Student: The target is the Peptidase M15C domain-containing protein from Granulicella aggregans.
Its sequence: MDPRSETALSSVCPEFATKVRAASDALNADGTFILVVSGLRSADEQNALYAQGRTTTGKIVTNAKAGQSMHNYGLAADIVPYTTGNSGQVNWNASTPQFQHMVAAMKAQGLEWGGDWKGSLGDFDHFQLTELPASPSIAMRTDYGAGPADLSAIWDKATTGAYAV
The starting binder, a minibinder and our first parent: MDEELLENILELMKEYGFSKEKIEKAKEIFIKVAKKYGKDYEKFYYNFMNEFSKEVGVLSQPLYLMAISMIKDLIKEYYKEQQ

The predicted pose of the binder on its target:
Amino acid sequence: MDPRSETALSSVCPEFATKVRAASDALNADGTFILVVSGLRSADEQNALYAQGRTTTGKIVTNAKAGQSMHNYGLAADIVPYTTGNSGQVNWNASTPQFQHMVAAMKAQGLEWGGDWKGSLGDFDHFQLTELPASPSIAMRTDYGAGPADLSAIWDKATTGAYAV
Amino acid sequence: MDEELLENILELMKEYGFSKEKIEKAKEIFIKVAKKYGKDYEKFYYNFMNEFSKEVGVLSQPLYLMAISMIKDLIKEYYKEQQ
């Protein structure tokens, strides 16, 4: 797997990372390779972006505070396939057979795809553990607080169905 | 297409250390794709993200991956507000 993808997976929930790696292995067997574009976004990273145009200079670039993105929890990742081989250009177009092949492999590992979500705009490169809400629930945001030093308790809840809707 | 979305994307690129050349290229791509697909979230998203990642080389440096993740969230939030 691309070193950048391994770095991204090193900071997310281990069960989620294991499922993504298993999907990647299945895809590699037929010559499809993936890039994990992003995994964990820390509370500090999110809050620094949120402060822009509010308490620091610049223009407003996000309305999400820490805890308001599933990426803050290490329970989700943005993933796209390489157009060819295992380097170079990636394919962001979820309507293509290649992208859907990747989606099928992720689903085969029990991951949920943001492109299937109803009632809102699709999040076409987003994958997360099943039995989680599409956006952080009140319970999840309460457990997250201002940004925990350690996500392991949240991961235990996520993997045992405690945040299921 | 809303000039606010373009400005937010370009500002985020500056924060992540993109060169003036890459920022100007992103502006050109945005204007072209928005003129053609600006009222269609899905077509704008696919075409902008593909051209952006190809032409400005966002995959060449690890820091750029964080920027592209944030840019996709900006696009999604913008179109969500249009509904």
């Amino acid at each position: 797997m691309d070193p950048r993808s391994e770095t991204a997976l090193s900071s997310v929930c281990p069960e989620f990372a294991t499922k993504v790696r298993a999907a990647s292995d299945a895809l590699n067997a037929d010559g499809t390779f993936i890039l994990v574009v992003s995994g964990l976004r820390s509370a500090d990273e999110q809050n620094a972006l949120y402060a822009q145009g509010r308490t620091t200079t610049g223009k407003i670039v996000t309305n999400a505070k820490a805890g308001q993105s599933m990426h803050n929890y290490g329970l989700a990742a943005d993933i796209v396939p390489y157009t060819t081989g295992n380097s170079g250009q990636v394919n962001w177009n979820a309507s293509t057979p290649q992208f859907q092949h990747m989606v099928a492999a992720m689903k085969a590992q029990g991951l949920e795809w943001g492109g299937d979500w109803k009632g809102s705009l699709g999040d076409f490169d987003h994958f997360q553990l099943t039995e989680l809400p599409a956006s952080p629930s009140i319970a999840m945001r309460t457990d997250y607080g201002a940004g925990p030093a350690d996500l392991s308790a949240i991961w235990d809840k996520a993997t045992t169905g405690a945040y299921a809707v | 297409m809303d000039e606010e979305l373009l400005e937010n994307i370009l500002e985020l690129m500056k924060e992540y250390g993109f060169s003036k050349e890459k920022i100007e290229k992103a502006k050109e791509i945005f204007i072209k794709v928005a003129k053609k697909y600006g009222k269609d979230y899905e077509k704008f998203y696919y075409n902008f993200m593909n051209e952006f990642s190809k032409e400005v080389g966002v995959l060449s440096q690890p820091l750029y991956l964080m920027a592209i993740s944030m840019i996709k969230d900006l696009i999604k939030e913008y179109y969500k507000e249009q509904q």
The structures and binding outcomes discussed here are all computer estimates; nothing has been measured in the lab.

Student: The first mutant is L59V, in the loop before the binder's helix 4. In the parent, L59 makes a backbone H-bond to the target's R4, and its side chain rests against target L35 and V90. What does the swap do?

Tutor: It is predicted to be harmless, so the parent stays as it is. V59 keeps the backbone H-bond to R4 and the contact with L35, but loses V90. Valine is smaller yet still hydrophobic, which probably preserves enough of the contact.

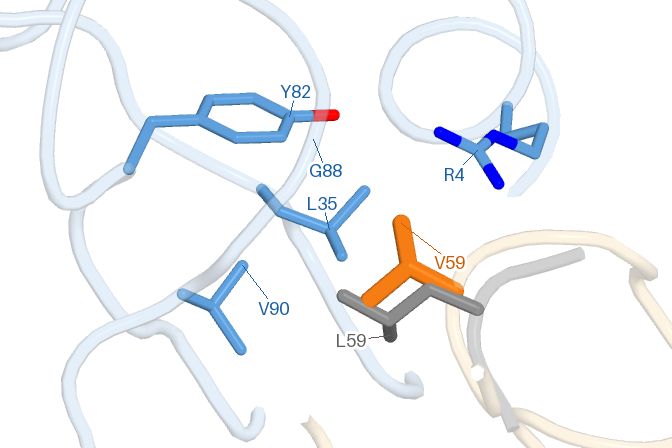
Close-up of L59V, with the old side chain in gray, the new one in orange and target residues including R4, L35 and V90 in blue. Dashes in these pictures mark polar contacts in a single prediction; the discussion ignores those that don't recur across predictions.

Student: Next is L74H, on helix 4. L74 sits against the target's V61, one hydrophobic side chain on another. Can histidine replace it?

Tutor: Predicted affinity hardly moves, and the parent is kept. H74 still touches V61 and adds an H-bond to its backbone. Elsewhere, binder L65 loses target V37, and binder S69 loses its H-bond to target D78. The gain and the losses may roughly cancel.

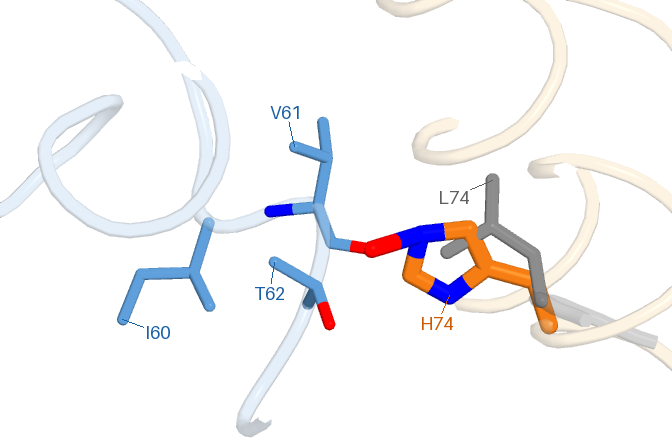
Close-up of L74H beside target residues I60, V61 and T62.

Student: This mutant has two swaps, E42D on helix 3 and Y79H on helix 4. E42 lies against the target's F124, while Y79 only grazes target L121. Both changes look modest. Are they?

Tutor: Together they are predicted to destabilize the complex severely, so neither is carried forward. The model no longer places the binder with confidence, which leaves no new contacts to read. Nothing here explains the drop or says which swap is responsible.

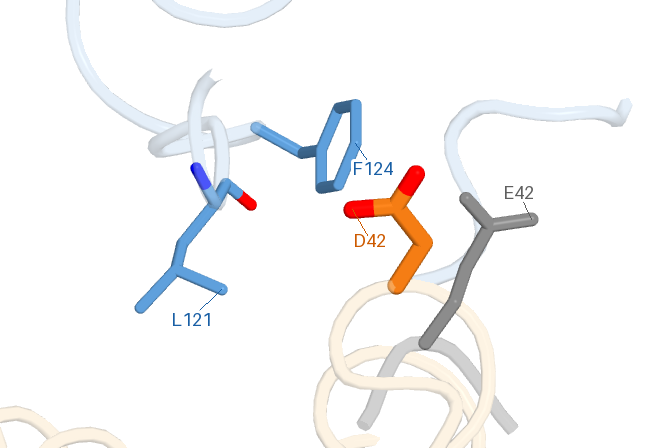
Close-up of E42D near target residues L121 and F124.

Student: Now M66E on helix 4 comes with Q83M at the chain's far end. M66 lightly brushes the target's L40, R41 and E45, and Q83 rests on target L121. What happens?

Tutor: The pair is predicted to be harmless, and the parent remains unchanged. E66 ends up near the target's E45, two negative charges side by side, while M83 still covers L121. The repulsion is presumably weak or offset, though the pair can't show which.

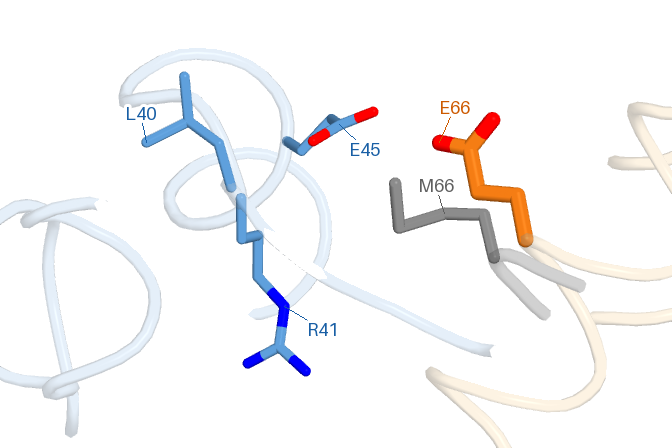
Close-up of M66E near target residues L40, R41 and E45.

Student: Another pair: E11S on helix 1 and K80E on helix 4. E11 lies along the target's K59, and K80 lies against target L121. One swap removes a negative charge, and the other turns a positive one negative.

Tutor: This mutant is predicted to stabilize the complex, and it becomes the parent with both swaps. S11 still touches K59 and now H-bonds to its backbone; E80 still covers L121. There are costs: binder Y45 trades its H-bond with target D125 for contact with W92, and the salt bridges from D73 to target R41 and from K76 to target D123 disappear. Serine's small polar side chain may suit the backbone at K59, but the credit belongs to the pair.

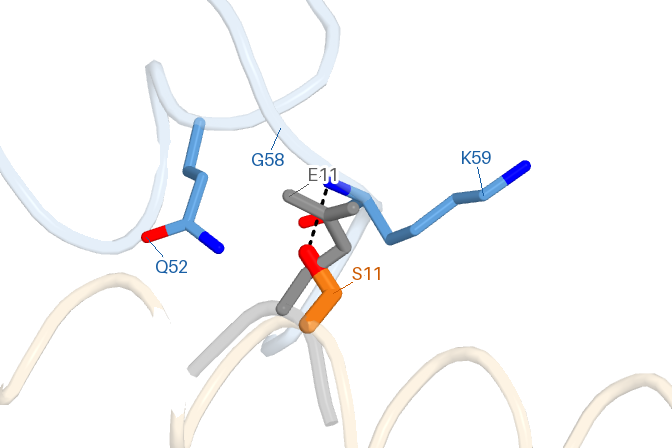
Close-up of E11S beside target residues Q52, G58 and K59.

Student: From the new parent, K72R and E81R are tried together, both on helix 4. K72 forms salt bridges with the target's D78, D123 and D125. E81 just skims target N63. Does arginine do as well among those acids?

Tutor: No, the double swap is predicted to be harmful, and the parent stands. R72 keeps all three salt bridges and adds contact with D78 and W92, while R81 finds no lasting partner on the target. Binder Y45 and D73 even regain their polar links to target D125 and R41. The listed contacts therefore don't account for the loss.

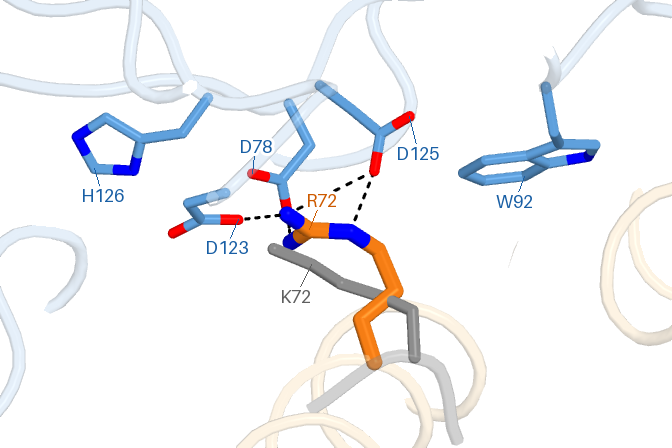
Close-up of K72R among target residues D78, W92, D123, D125 and H126.

Student: Then take K72R alone, from the same parent, with the same lysine and the same three acidic partners. Does it behave differently without E81R?

Tutor: Predicted affinity still falls, so K72 stays. That is informative: arginine at 72 is enough to cause a loss by itself. Again it holds the three salt bridges and reaches W92, though binder L65 loses target V37. Since the charge is unchanged, arginine's larger head group may simply fit this site less well.

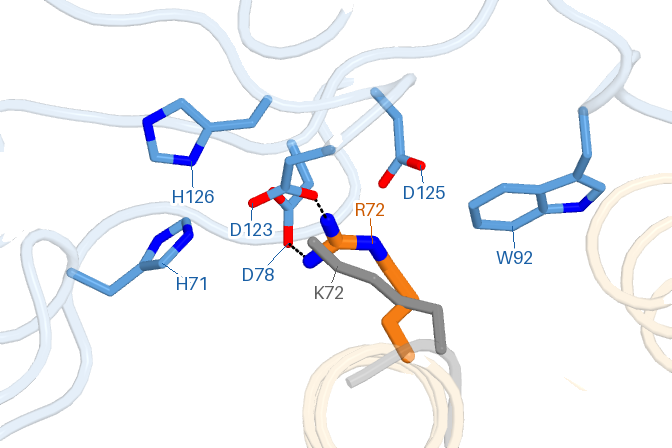
Close-up of K72R alone, with target residues H71, D78, W92, D123, D125 and H126.

Student: S53V is on helix 3. In this parent, S53 makes only light contact with the target's V90 and W92. Would a hydrophobic side chain be better next to a tryptophan?

Tutor: The model says otherwise: the swap is predicted to destabilize the complex, and S53 is retained. V53 does gain firmer contact with W92, and binder Y45 and D73 recover their links to target D125 and R41. More contact, then, is no guarantee. Perhaps the serine's polar group matters here, since valine's side chain can't H-bond.

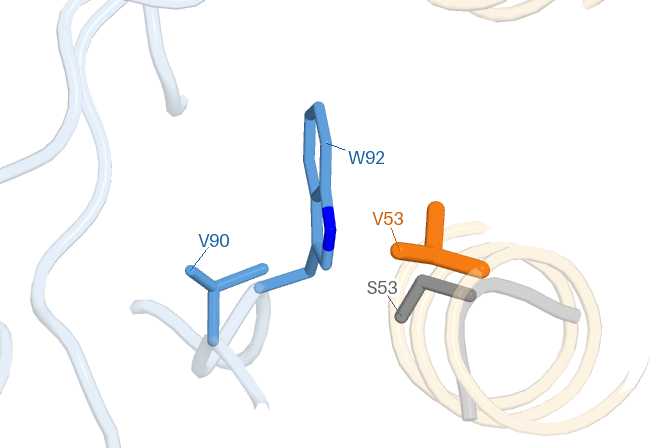
Close-up of S53V beside target residues V90 and W92.

Student: Two helix 4 swaps come next, L65S and K76N. L65 covers the target's R4 and V37; K76 lies over target L121, G122 and D123. What if both become small polar residues?

Tutor: Predicted affinity drops sharply, and both swaps are discarded. S65 offers an H-bond to the backbone of V37 in place of the leucine's packing, and N76 is left skimming L121. Losing hydrophobic cover and a positive charge near D123 could both hurt, but the pair doesn't separate them.

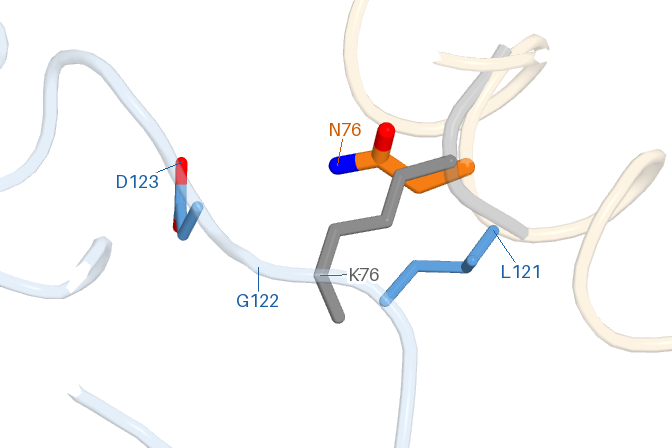
Close-up of K76N near target residues L121, G122 and D123.

Student: M70V is a single swap on helix 4. M70 reaches the target's L49, V61 and T62. Does a shorter side chain give up too much?

Tutor: It is predicted to be helpful, and V70 joins the parent. Valine keeps L49 and V61 and lets go of T62. Nearby, binder E15 gains an H-bond to target T57, and M66 now lies against target E45. The compact hydrophobic side chain may fit this patch more neatly than the long methionine.

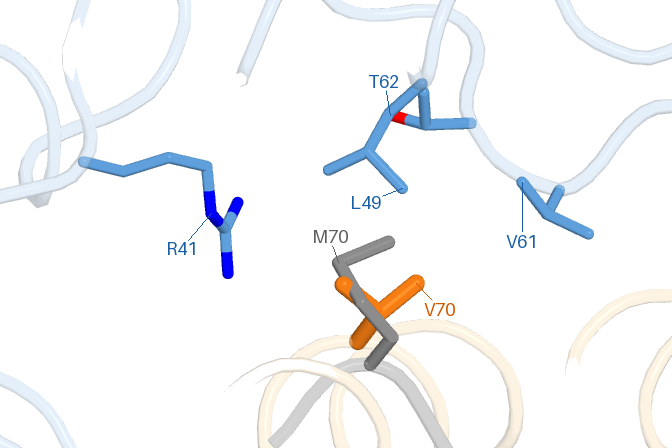
Close-up of M70V against target residues R41, L49, V61 and T62.

Student: The next mutant joins N8M on helix 1 with I68A on helix 4. N8 grazes the target's K59, I60 and V61, while I68 sits on target W92. One side chain grows more hydrophobic, and the other shrinks.

Tutor: Together they are predicted to stabilize the complex, and both enter the parent. Direct contacts hardly change: M8 grazes the same three residues, and A68 still meets W92. Binder D73 regains its salt bridge to target R41 but also sits near the like-charged D78, and E15 loses its H-bond to T57. Alanine may relieve crowding at W92, but neither swap can claim the gain alone.

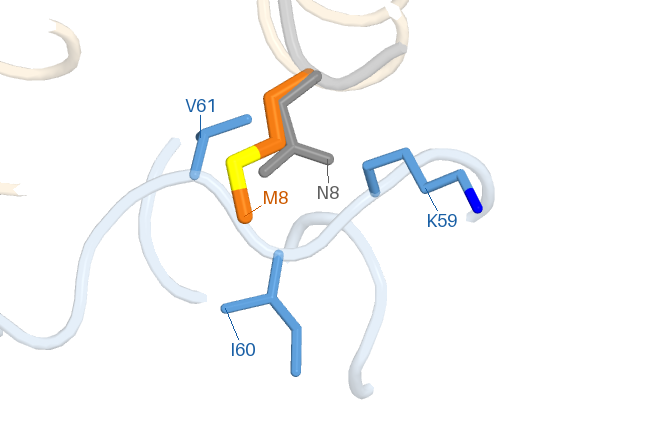
Close-up of N8M near target residues K59, I60 and V61.

Student: Y45N is on helix 3. Y45 stacks up against the target's F124 and H-bonds to target D125. Asparagine is polar but much smaller. How costly is that?

Tutor: Barely at all: the predicted affinity is about level, and the parent keeps its tyrosine. N45 only brushes F124, and the H-bond to D125 is gone. These contacts look replaceable in the model, so a visible contact isn't always an important one.

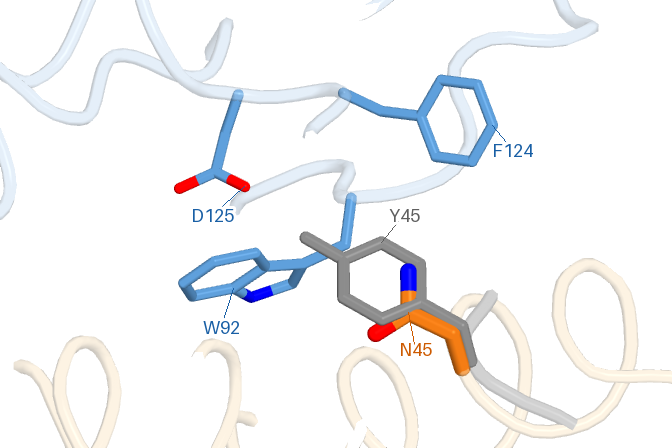
Close-up of Y45N with target residues W92, F124 and D125.

Student: Y41M, also on helix 3, removes another tyrosine. Y41 covers the target's L121 and F124 and H-bonds to the backbone of target G122. Is it as replaceable as Y45?

Tutor: It isn't; the swap is predicted to be harmful, and Y41 stays. M41 merely skims L121, losing F124 and the H-bond to G122. Binder A68 and E80 also lose their contacts with target W92 and L121, although E81 gains an H-bond to N63. Methionine is hydrophobic but lacks tyrosine's ring and hydroxyl, a likely reason for the loss.

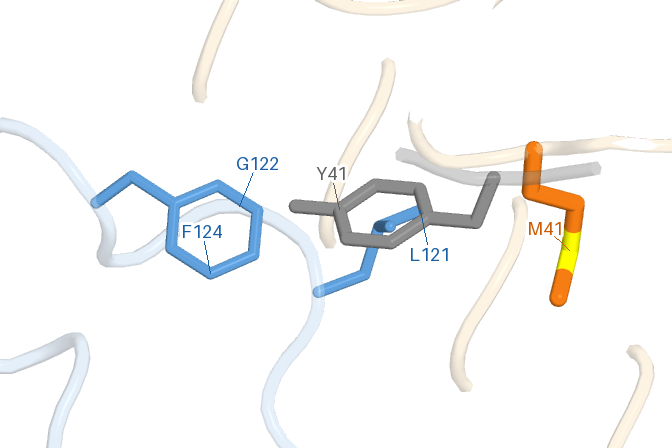
Close-up of Y41M facing target residues L121, G122 and F124.

Student: Y45K and N50L share helix 3. Y45 has the F124 and D125 contacts we just discussed. N50 touches the target's W92 and H-bonds to its backbone. Could a lysine facing D125 pay off?

Tutor: Not in this combination: the mutant is predicted to destabilize the complex, and the parent is unchanged. K45 does form a salt bridge with D125, but L50 only grazes V90 and W92. Binder M49 picks up a backbone H-bond to W92, while S69 loses its H-bond to target S38. Losing N50's polar link is a plausible cause, but N50L isn't tested alone.

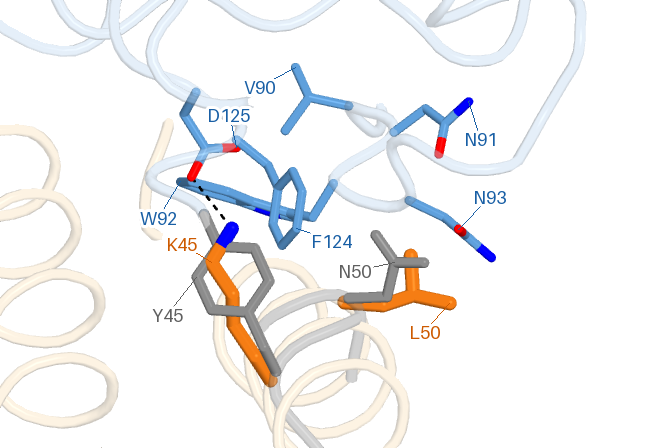
Close-up of Y45K and N50L around target residues V90, N91, W92, N93, F124 and D125.

Student: Here Y46K on helix 3 comes with V70W on helix 4. Y46 nestles against the target's N93, A94 and F124; V70 sits on target L49. What becomes of the complex?

Tutor: It is predicted to be badly destabilized, and both swaps are dropped. The model has no reliable placement for this mutant, so its contacts can't be read. Bulky tryptophan may be too large at 70, but Y46K could equally be to blame.

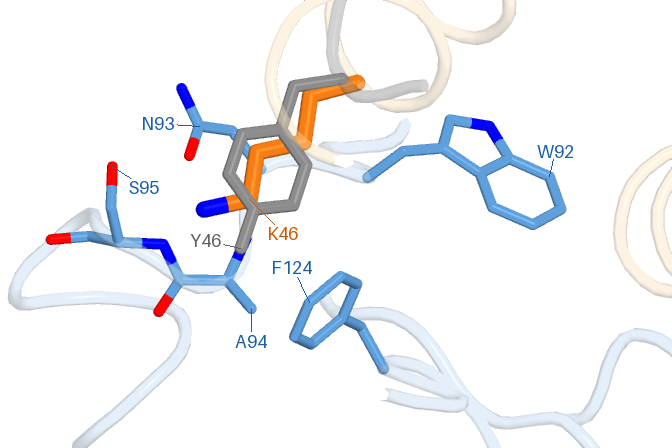
Close-up of Y46K laid onto the earlier design's pose, with target residues W92, N93, A94, S95 and F124.

Student: Now L12Q on helix 1 with E42M on helix 3. L12 covers the target's V61, and E42 lies against target F124. Does a polar side chain work in the first spot and a hydrophobic one in the second?

Tutor: As a pair they are predicted to be harmful, so the parent keeps L12 and E42. Q12 still touches V61 and adds an H-bond to target Q52, and M42 still meets F124. But binder E15, Y16 and K76 lose target Q52, L49 and L121, while L65 gains L35. Glutamine may suit the hydrophobic V61 less well, though the pair leaves that open.

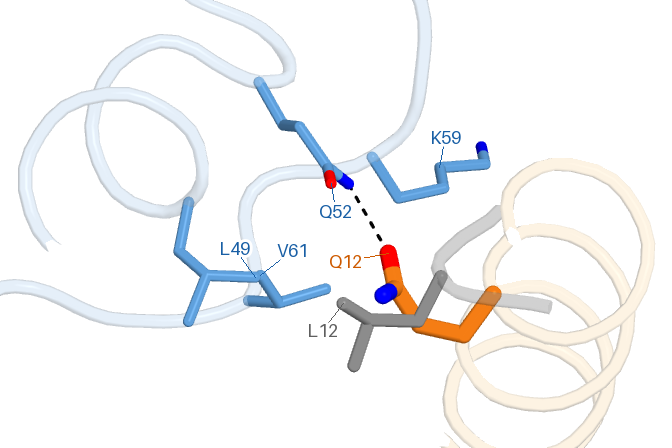
Close-up of L12Q near target residues L49, Q52, K59 and V61.

Student: So which design is the overall best?

Tutor: The current parent, which carries N8M, E11S, I68A, M70V and K80E. It is predicted to bind far better than the starting design.
Final sequence: MDEELLEMILSLMKEYGFSKEKIEKAKEIFIKVAKKYGKDYEKFYYNFMNEFSKEVGVLSQPLYLMAASVIKDLIKEYYEEQQ

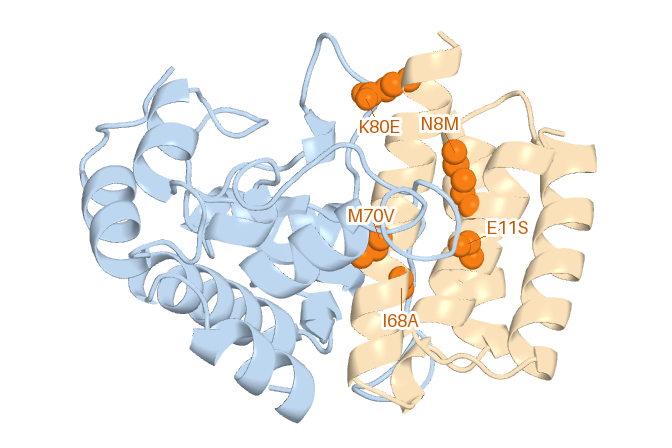
The whole final complex, with the target in pale blue, the binder in pale orange and the side chains that differ from the start as orange spheres.

Student: What does this target want from a binder?

Tutor: On helix 3, the predictions favor tyrosine at 41, covering target L121 and F124 and H-bonding at G122, and serine rather than valine at 53, near W92. Y45 seems more replaceable, since asparagine does about as well. It seems prudent to keep E42, Y46 and N50, but their swaps were tested only in pairs.

On helix 4, they favor lysine at 72 among the acidic D78, D123 and D125; arginine does worse even with its salt bridges intact. Position 70 favors compact, hydrophobic valine over methionine, and tryptophan there appears only in a failed pair. L65 and K76 look worth keeping for hydrophobic cover and positive charge, with the same doubt. Position 74 accepts leucine or histidine against V61, and in the loop, 59 accepts leucine or valine.

S11 with E80, and M8 with A68, are favored as pairs, so their separate contributions are unknown. L12 is a sensible hydrophobic choice facing V61, though its one replacement also came in a pair.

What to avoid, on these predictions, is trading Y41 for a plain hydrophobic chain, K72 for arginine or S53 for valine, and assuming that an added contact or salt bridge means tighter binding.